A minibinder against a PIN domain-containing protein from Bacteroidota

The target, a PIN domain-containing protein, had the sequence: MKIDFIADTNFLIYVHEGNELIAPFLEYNFGISFISEVELLGFKNISKSQESKLKELIKDCFLIEWNSKIKEKTIDLRKRYSIKLPDAIIAATSLVYGLPLVTADKGFSKIEELDLILFEI

The starting binder, 80 residues long, had the sequence: GPVYWISSLGIRVEVPETPEEMLAEVERIAEVLERLGDEDESFSARFLRDLLLYFVAAIAESGDEELAERAERLRRRVFR

Folding the sequences together gives this model.
Amino acid sequence: MKIDFIADTNFLIYVHEGNELIAPFLEYNFGISFISEVELLGFKNISKSQESKLKELIKDCFLIEWNSKIKEKTIDLRKRYSIKLPDAIIAATSLVYGLPLVTADKGFSKIEELDLILFEI
Amino acid sequence: GPVYWISSLGIRVEVPETPEEMLAEVERIAEVLERLGDEDESFSARFLRDLLLYFVAAIAESGDEELAERAERLRRRVFR
């Protein structure tokens, strides 16, 4: 089983809502950071219906847990770039796995070594 | 339409509304893929190949037979 790319948190929101922007990516296998699961399920006032649907979506992803390699890369990125902690963890996951990051967030482009596939409206 | 920027391949692809504009995108993509070669199995290369095929199919469905033939010739250059 092969992971094709890493997605960020907002990518999953687009999938959940059926947004056409990410439709071309749905034929592939993608991973997400544990931090994206935290952000999605830890949303204040999430309904039981929303939570259930998001849990099903997360089950279809390859969930990548925190580990020492990701920690070391996250620290390195935070020293070198002005980037929020969750984004640093996501970028670090992409780099440790050697996989592109698929995102709509242009803020990731400041990380020069990151292999990005940016999608825009 | 949607815009995709693939940083490792240095290409920005926009999904345009007209078949003529789509053919222009097919030409640009084909040039990148020809330089890249068939052996690059990276996701970025596979995604770009799939975008090419998407545009070729869309042009074929447009009803403009001349554009469809031009798009098909470009597809054949890339995929054999």

The site combined a target strand, Leu116 to Glu120, with a neighboring surface bearing Leu21, Pro24, Phe25 and Tyr28, and it included the acidic Asp4 and Asp115. The binder met it mainly with its first strand and second helix. All structures and outcomes were computed rather than measured. Each step tested a mutation against the working design, the best up to that point.

The first step put asparagine in place of binder Arg46, a second-helix residue salt-bridged to target Asp4. The variant showed greatly reduced predicted binding and was dropped. The complex could not be modelled reliably, but a short, neutral amide presumably could not replace the ion pair.

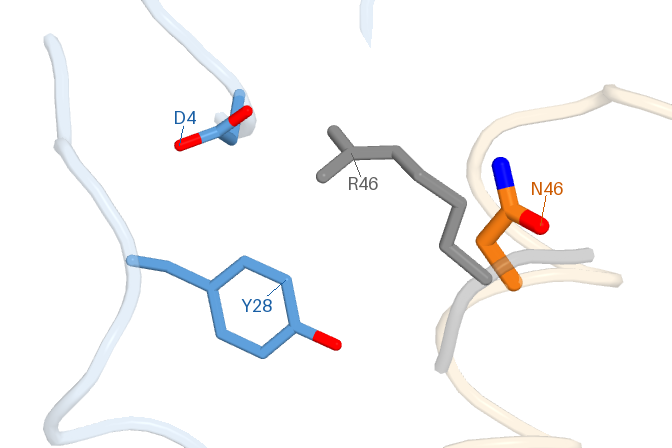
Asparagine (orange) in place of binder Arg46 (gray), with target Asp4 and Tyr28 (blue). Only one of the repeated predictions is pictured each time, with dashes for its possible hydrogen bonds; the text counts only contacts that most of the models share.

Next came leucine in place of binder Ser8, a loop residue hydrogen-bonded to target Asp115. The predicted binding outcome was a loss, so serine stayed. Leucine touched Asp115 without bonding to it, probably offering the carboxylate nothing polar in return.

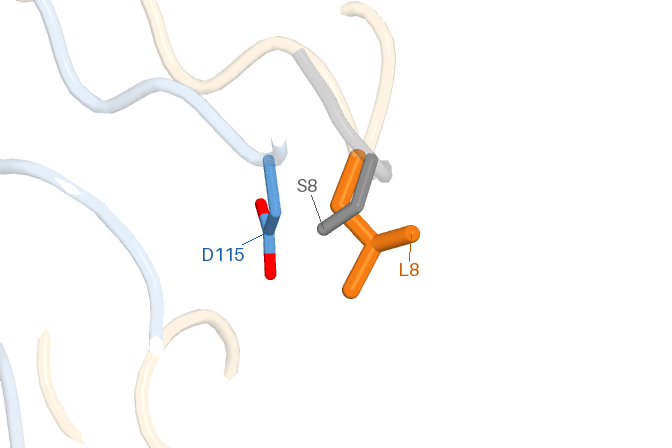
Leucine in place of binder Ser8, with target Asp115.

Methionine was tried in place of Tyr4, on the binder's first strand, which hydrogen-bonded to the target's Leu21 backbone and lay against Phe25 and Phe119. The mutation conferred much diminished binding in the model and was discarded. Methionine reached both phenylalanines and target Ile117, while binder Val3 lost its side-chain contact with target Glu120. A flexible chain was apparently a poor substitute for a flat ring among aromatic neighbors.

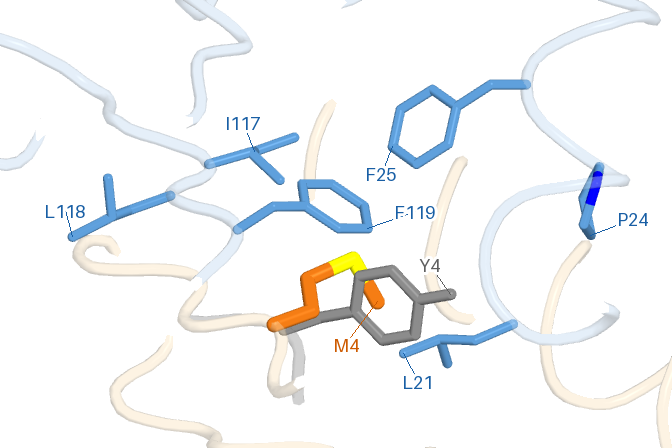
Methionine in place of binder Tyr4, with target Leu21, Pro24, Phe25, Ile117, Leu118 and Phe119.

Proline went in place of binder Asp50, which hydrogen-bonded from the second helix to target Tyr28. Predicted binding moved sharply downward, and aspartate was retained. No dependable bound structure emerged. Proline lacks the amide hydrogen that a helix relies on, so it may have distorted the helix besides removing the bond.

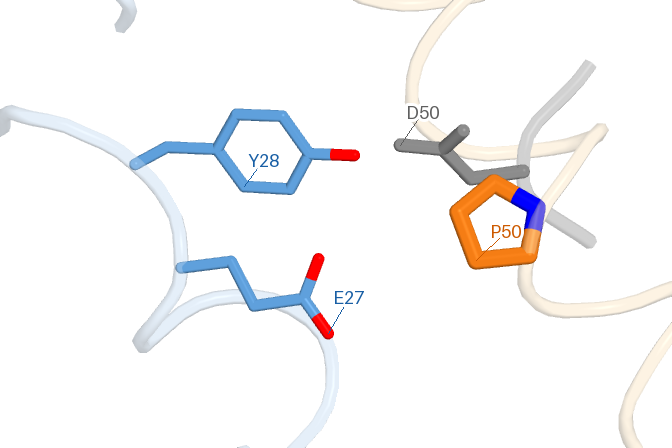
Proline in place of binder Asp50, with target Glu27 and Tyr28.

Glutamate was tested in place of binder Trp5, a strand residue that met target Leu118 through both backbone hydrogen bonding and side-chain contact. The variant showed essentially unchanged predicted binding and was not adopted. Both interactions survived, although glutamate lay near the like charge of target Glu120, as did binder Arg46 near target Lys2. The indole ring itself seemed dispensable.

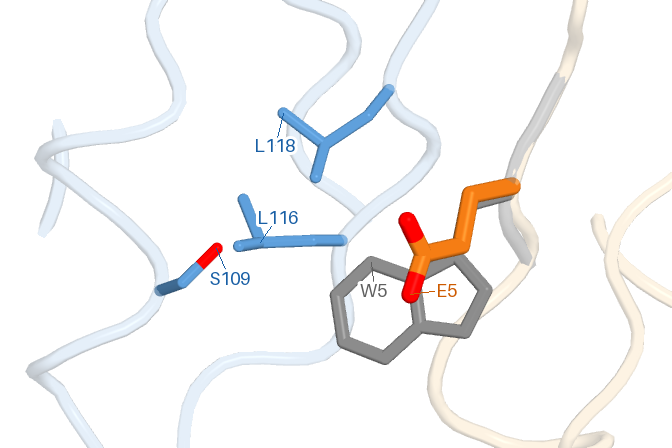
Glutamate in place of binder Trp5, with target Ser109, Leu116 and Leu118.

Serine was put in place of binder Val3, a strand residue that rested against target Glu120 and paired with its backbone. The predicted binding outcome was a gain, and Ser3 entered the working design. The backbone pairing persisted without the side-chain contact, and binder Tyr4 now settled against target Leu21. A small polar residue may have suited the acidic neighbor while letting the tyrosine seat more closely.

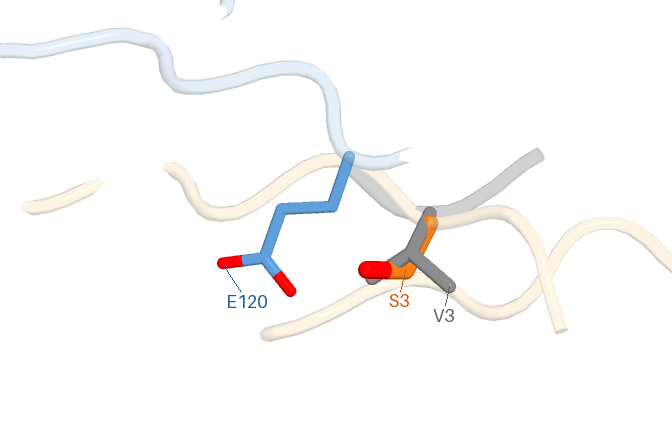
Serine in place of binder Val3, with target Glu120.

Lysine followed in place of binder Ser8, the loop's hydrogen-bond partner for target Asp115. Judged against the new working design, it conferred no appreciable change in computed binding, and serine remained. Like leucine, lysine touched Asp115 without a hydrogen bond, but its positive charge may have compensated. Binder Phe47 also reached target Ile117.

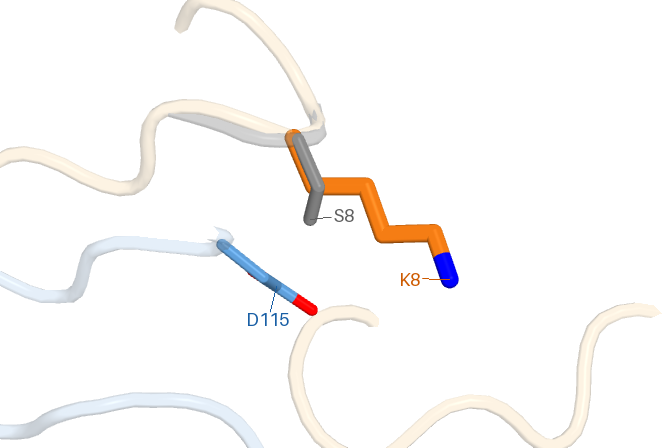
Lysine in place of binder Ser8, with target Asp115.

Isoleucine went in place of binder Trp5, which paired with and leaned on target Leu118. In the model, binding moved downward, so tryptophan stayed. Isoleucine kept those interactions and also touched target Glu120, while binder Phe47 parted from target Pro24. Since glutamate had been tolerated, the cause may have been a shift imposed by the branched side chain more than the missing ring.

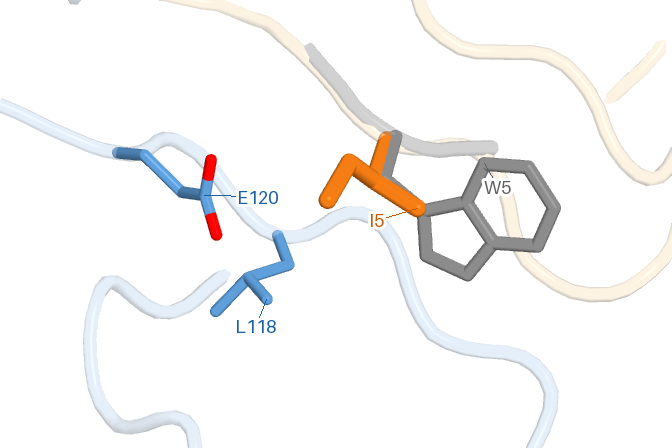
Isoleucine in place of binder Trp5, with target Leu118 and Glu120.

The next step put tyrosine in place of binder Ile6, a strand residue lying against target Ile117. The variant showed reduced predicted binding and was set aside. Tyrosine still met Ile117, and binder Phe43 made contact with target Phe25, so the contacts did not explain the loss.

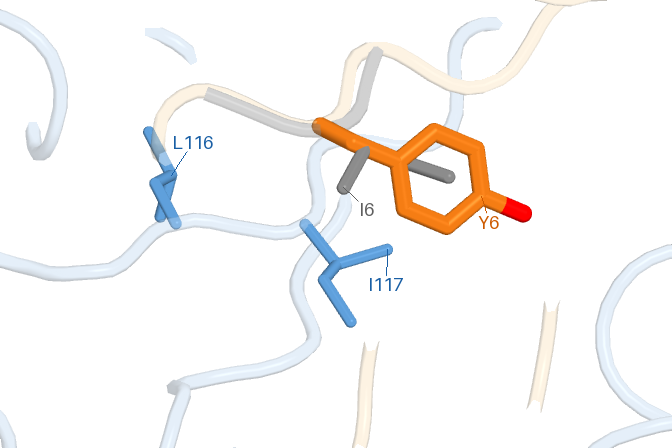
Tyrosine in place of binder Ile6, with target Leu116 and Ile117.

Phenylalanine was tried in place of binder Tyr4, which now sat among target Leu21, Phe25 and Phe119 while bonding to the Leu21 backbone. The predicted binding outcome was a wash, and tyrosine was kept. Phenylalanine gave up the hydrogen bond but held the same neighbors, suggesting that the ring mattered more than the hydroxyl.

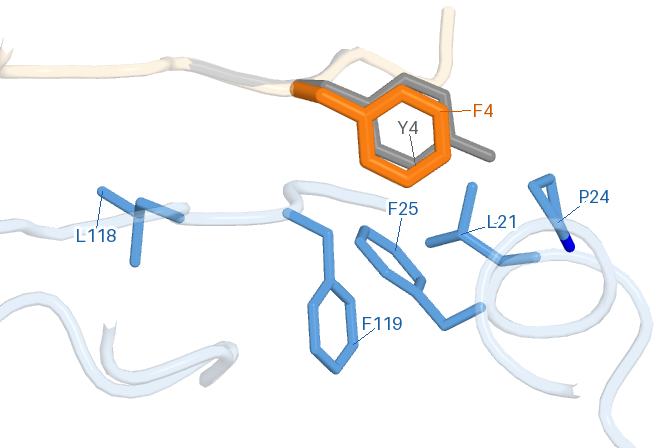
Phenylalanine in place of binder Tyr4, with target Leu21, Pro24, Phe25, Leu118 and Phe119.

Tryptophan went in place of Pro2, which touched target Leu21 from the binder's N-terminal loop. It conferred diminished predicted binding and was not carried forward. Tryptophan contacted target Glu20 and Leu21, but binder Tyr4 no longer rested on Leu21. The bulky indole probably competed with the tyrosine for that surface.

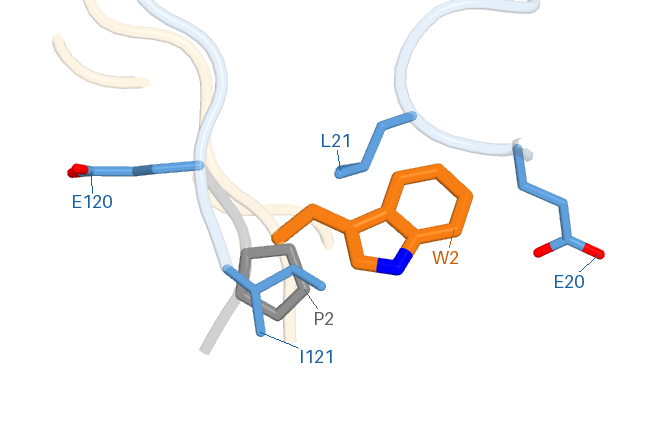
Tryptophan in place of binder Pro2, with target Glu20, Leu21, Glu120 and Ile121.

Glutamine was then put in place of binder Tyr4, the ring among target Leu21, Phe25 and Phe119. Computed binding moved steeply downward, and the working design stood. The binder could not be placed with confidence. Glutamine can form hydrogen bonds but, like methionine, has no ring, which again pointed to an aromatic preference.

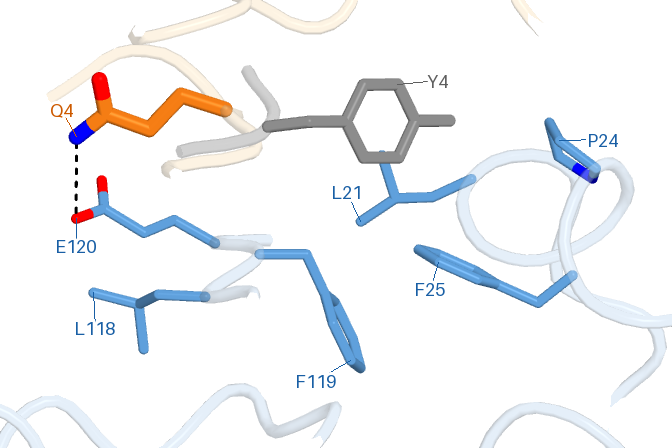
Glutamine in place of binder Tyr4, with target Leu21, Pro24, Phe25 and Leu118 through Glu120.

Lysine was tested in place of binder Pro2, the loop's contact with target Leu21. The variant showed about the same predicted binding and was not adopted. Lysine kept that contact, reached target Ile121 and formed a salt bridge with target Glu20, while binder Phe43 met target Phe25. The cost of ordering and desolvating a flexible side chain may have offset these additions.

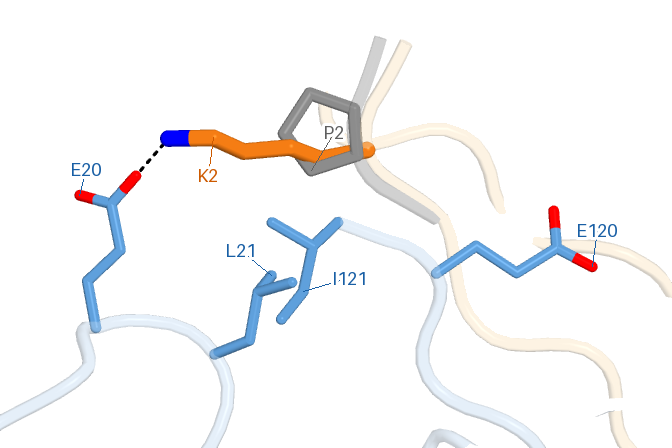
Lysine in place of binder Pro2, with target Glu20, Leu21, Glu120 and Ile121.

Glycine followed in place of binder Leu51, which rested on target Pro24 from the second helix. The predicted binding outcome was roughly even, and leucine stayed. Glycine made no persistent contact with the target, implying that the leucine's contact contributed little.

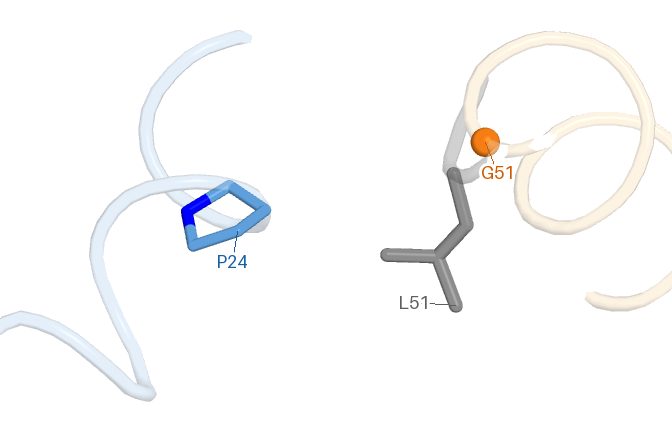
Glycine in place of binder Leu51, with target Pro24.

Proline was put in place of binder Ser3, the strand residue paired with the backbone of target Glu120. It conferred greatly diminished binding in the model and was discarded. Proline still paired with Glu120 and leaned against it, but binder Tyr4 lost both its bond and its contact with target Leu21, and binder Phe43 left target Phe5 for Leu99. Binder Ser7 and Ser8 gained interactions with target Leu114 and Asp115, respectively. The constrained proline backbone likely shifted the strand and unseated the tyrosine.

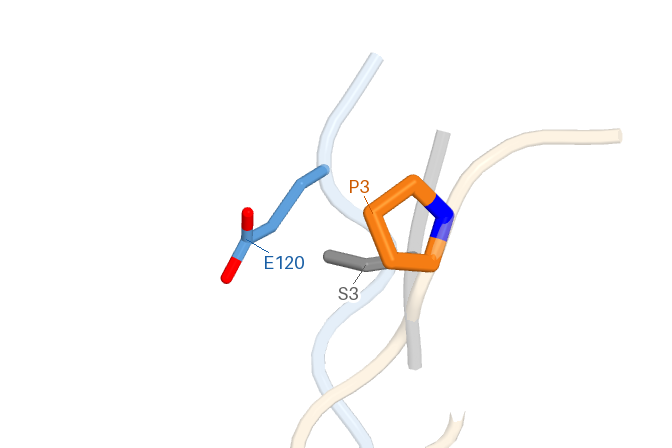
Proline in place of binder Ser3, with target Glu120.

Glutamate went in place of the binder's N-terminal Gly1, which only grazed target Glu120. Predicted binding moved neither clearly up nor down, and glycine remained. Glutamate made equally marginal contact, probably lying too far out for its charge to matter.

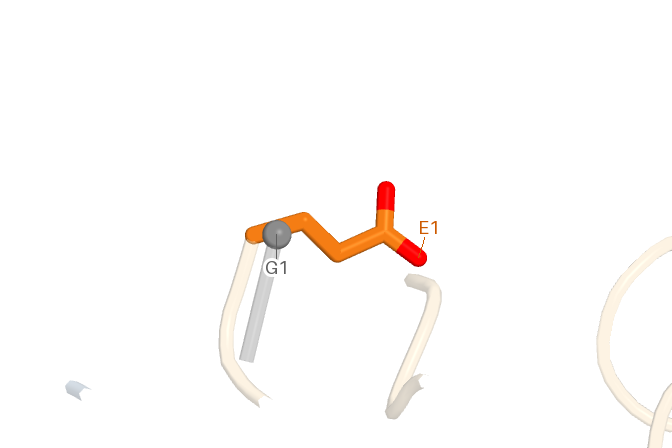
Glutamate in place of binder Gly1, with no target residue near enough to draw.

Arginine was tried in place of binder Tyr54, a second-helix residue without lasting contact with the target. The variant showed improved predicted binding and became the working design. Arginine lay against target Pro24 and formed a salt bridge with target Glu27. Binder Phe43 gained contact with target Phe25, binder Phe47 lost target Tyr28, and binder Asp50 lay near the like charge of Glu27. The long, positive side chain apparently gained more than these shifts cost.

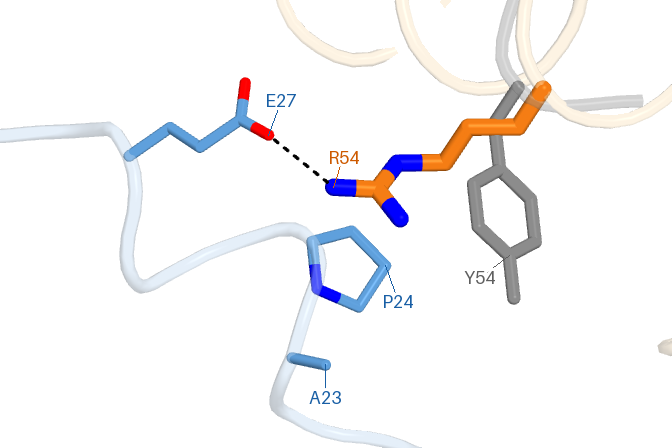
Arginine in place of binder Tyr54, with target Ala23, Pro24 and Glu27.

The best design overall carried serine in place of Val3 and arginine in place of Tyr54. Its predicted binding was far better than that of the starting binder. In its confidently modelled interface, binder Ser3 also hydrogen-bonded to target Glu120 beyond the backbone pairing, while binder Asp50 no longer bonded to target Tyr28.

Its sequence was: GPSYWISSLGIRVEVPETPEEMLAEVERIAEVLERLGDEDESFSARFLRDLLLRFVAAIAESGDEELAERAERLRRRVFR

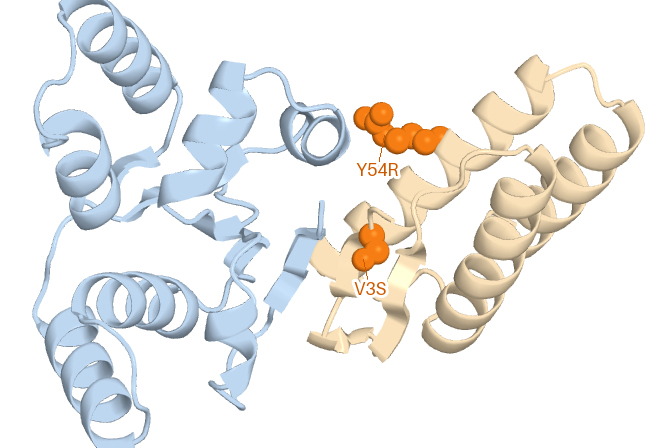
The final complex, with the target pale blue, the binder pale orange and the mutated side chains as orange spheres.

The predictions favored a binder whose residues 3, 5 and 7 paired with the target backbone at Glu120, Leu118 and Leu116, and whose position 4 set an aromatic ring, tyrosine or phenylalanine, among target Leu21, Phe25 and Phe119. They preferred a small polar serine at 3, isoleucine over tyrosine at 6, and serine or lysine at 8 beside target Asp115. On the binder helix they favored arginines at 46 and 54, matched to target Asp4 and Glu27. Binder Phe43 and Phe47 covered the nonpolar surface and binder Arg12 bridged to target Glu120, though none of these was varied.

The predictions disfavored proline at binder positions 3 and 50, loss of the ring at 4, a short neutral residue at 46, tryptophan at 2, isoleucine at 5 and leucine at 8. Positions 1 and 51 tolerated the mutations tried. Additional contacts did not by themselves improve predicted binding, and mutations that pulled the ring at position 4 off target Leu21 weakened it.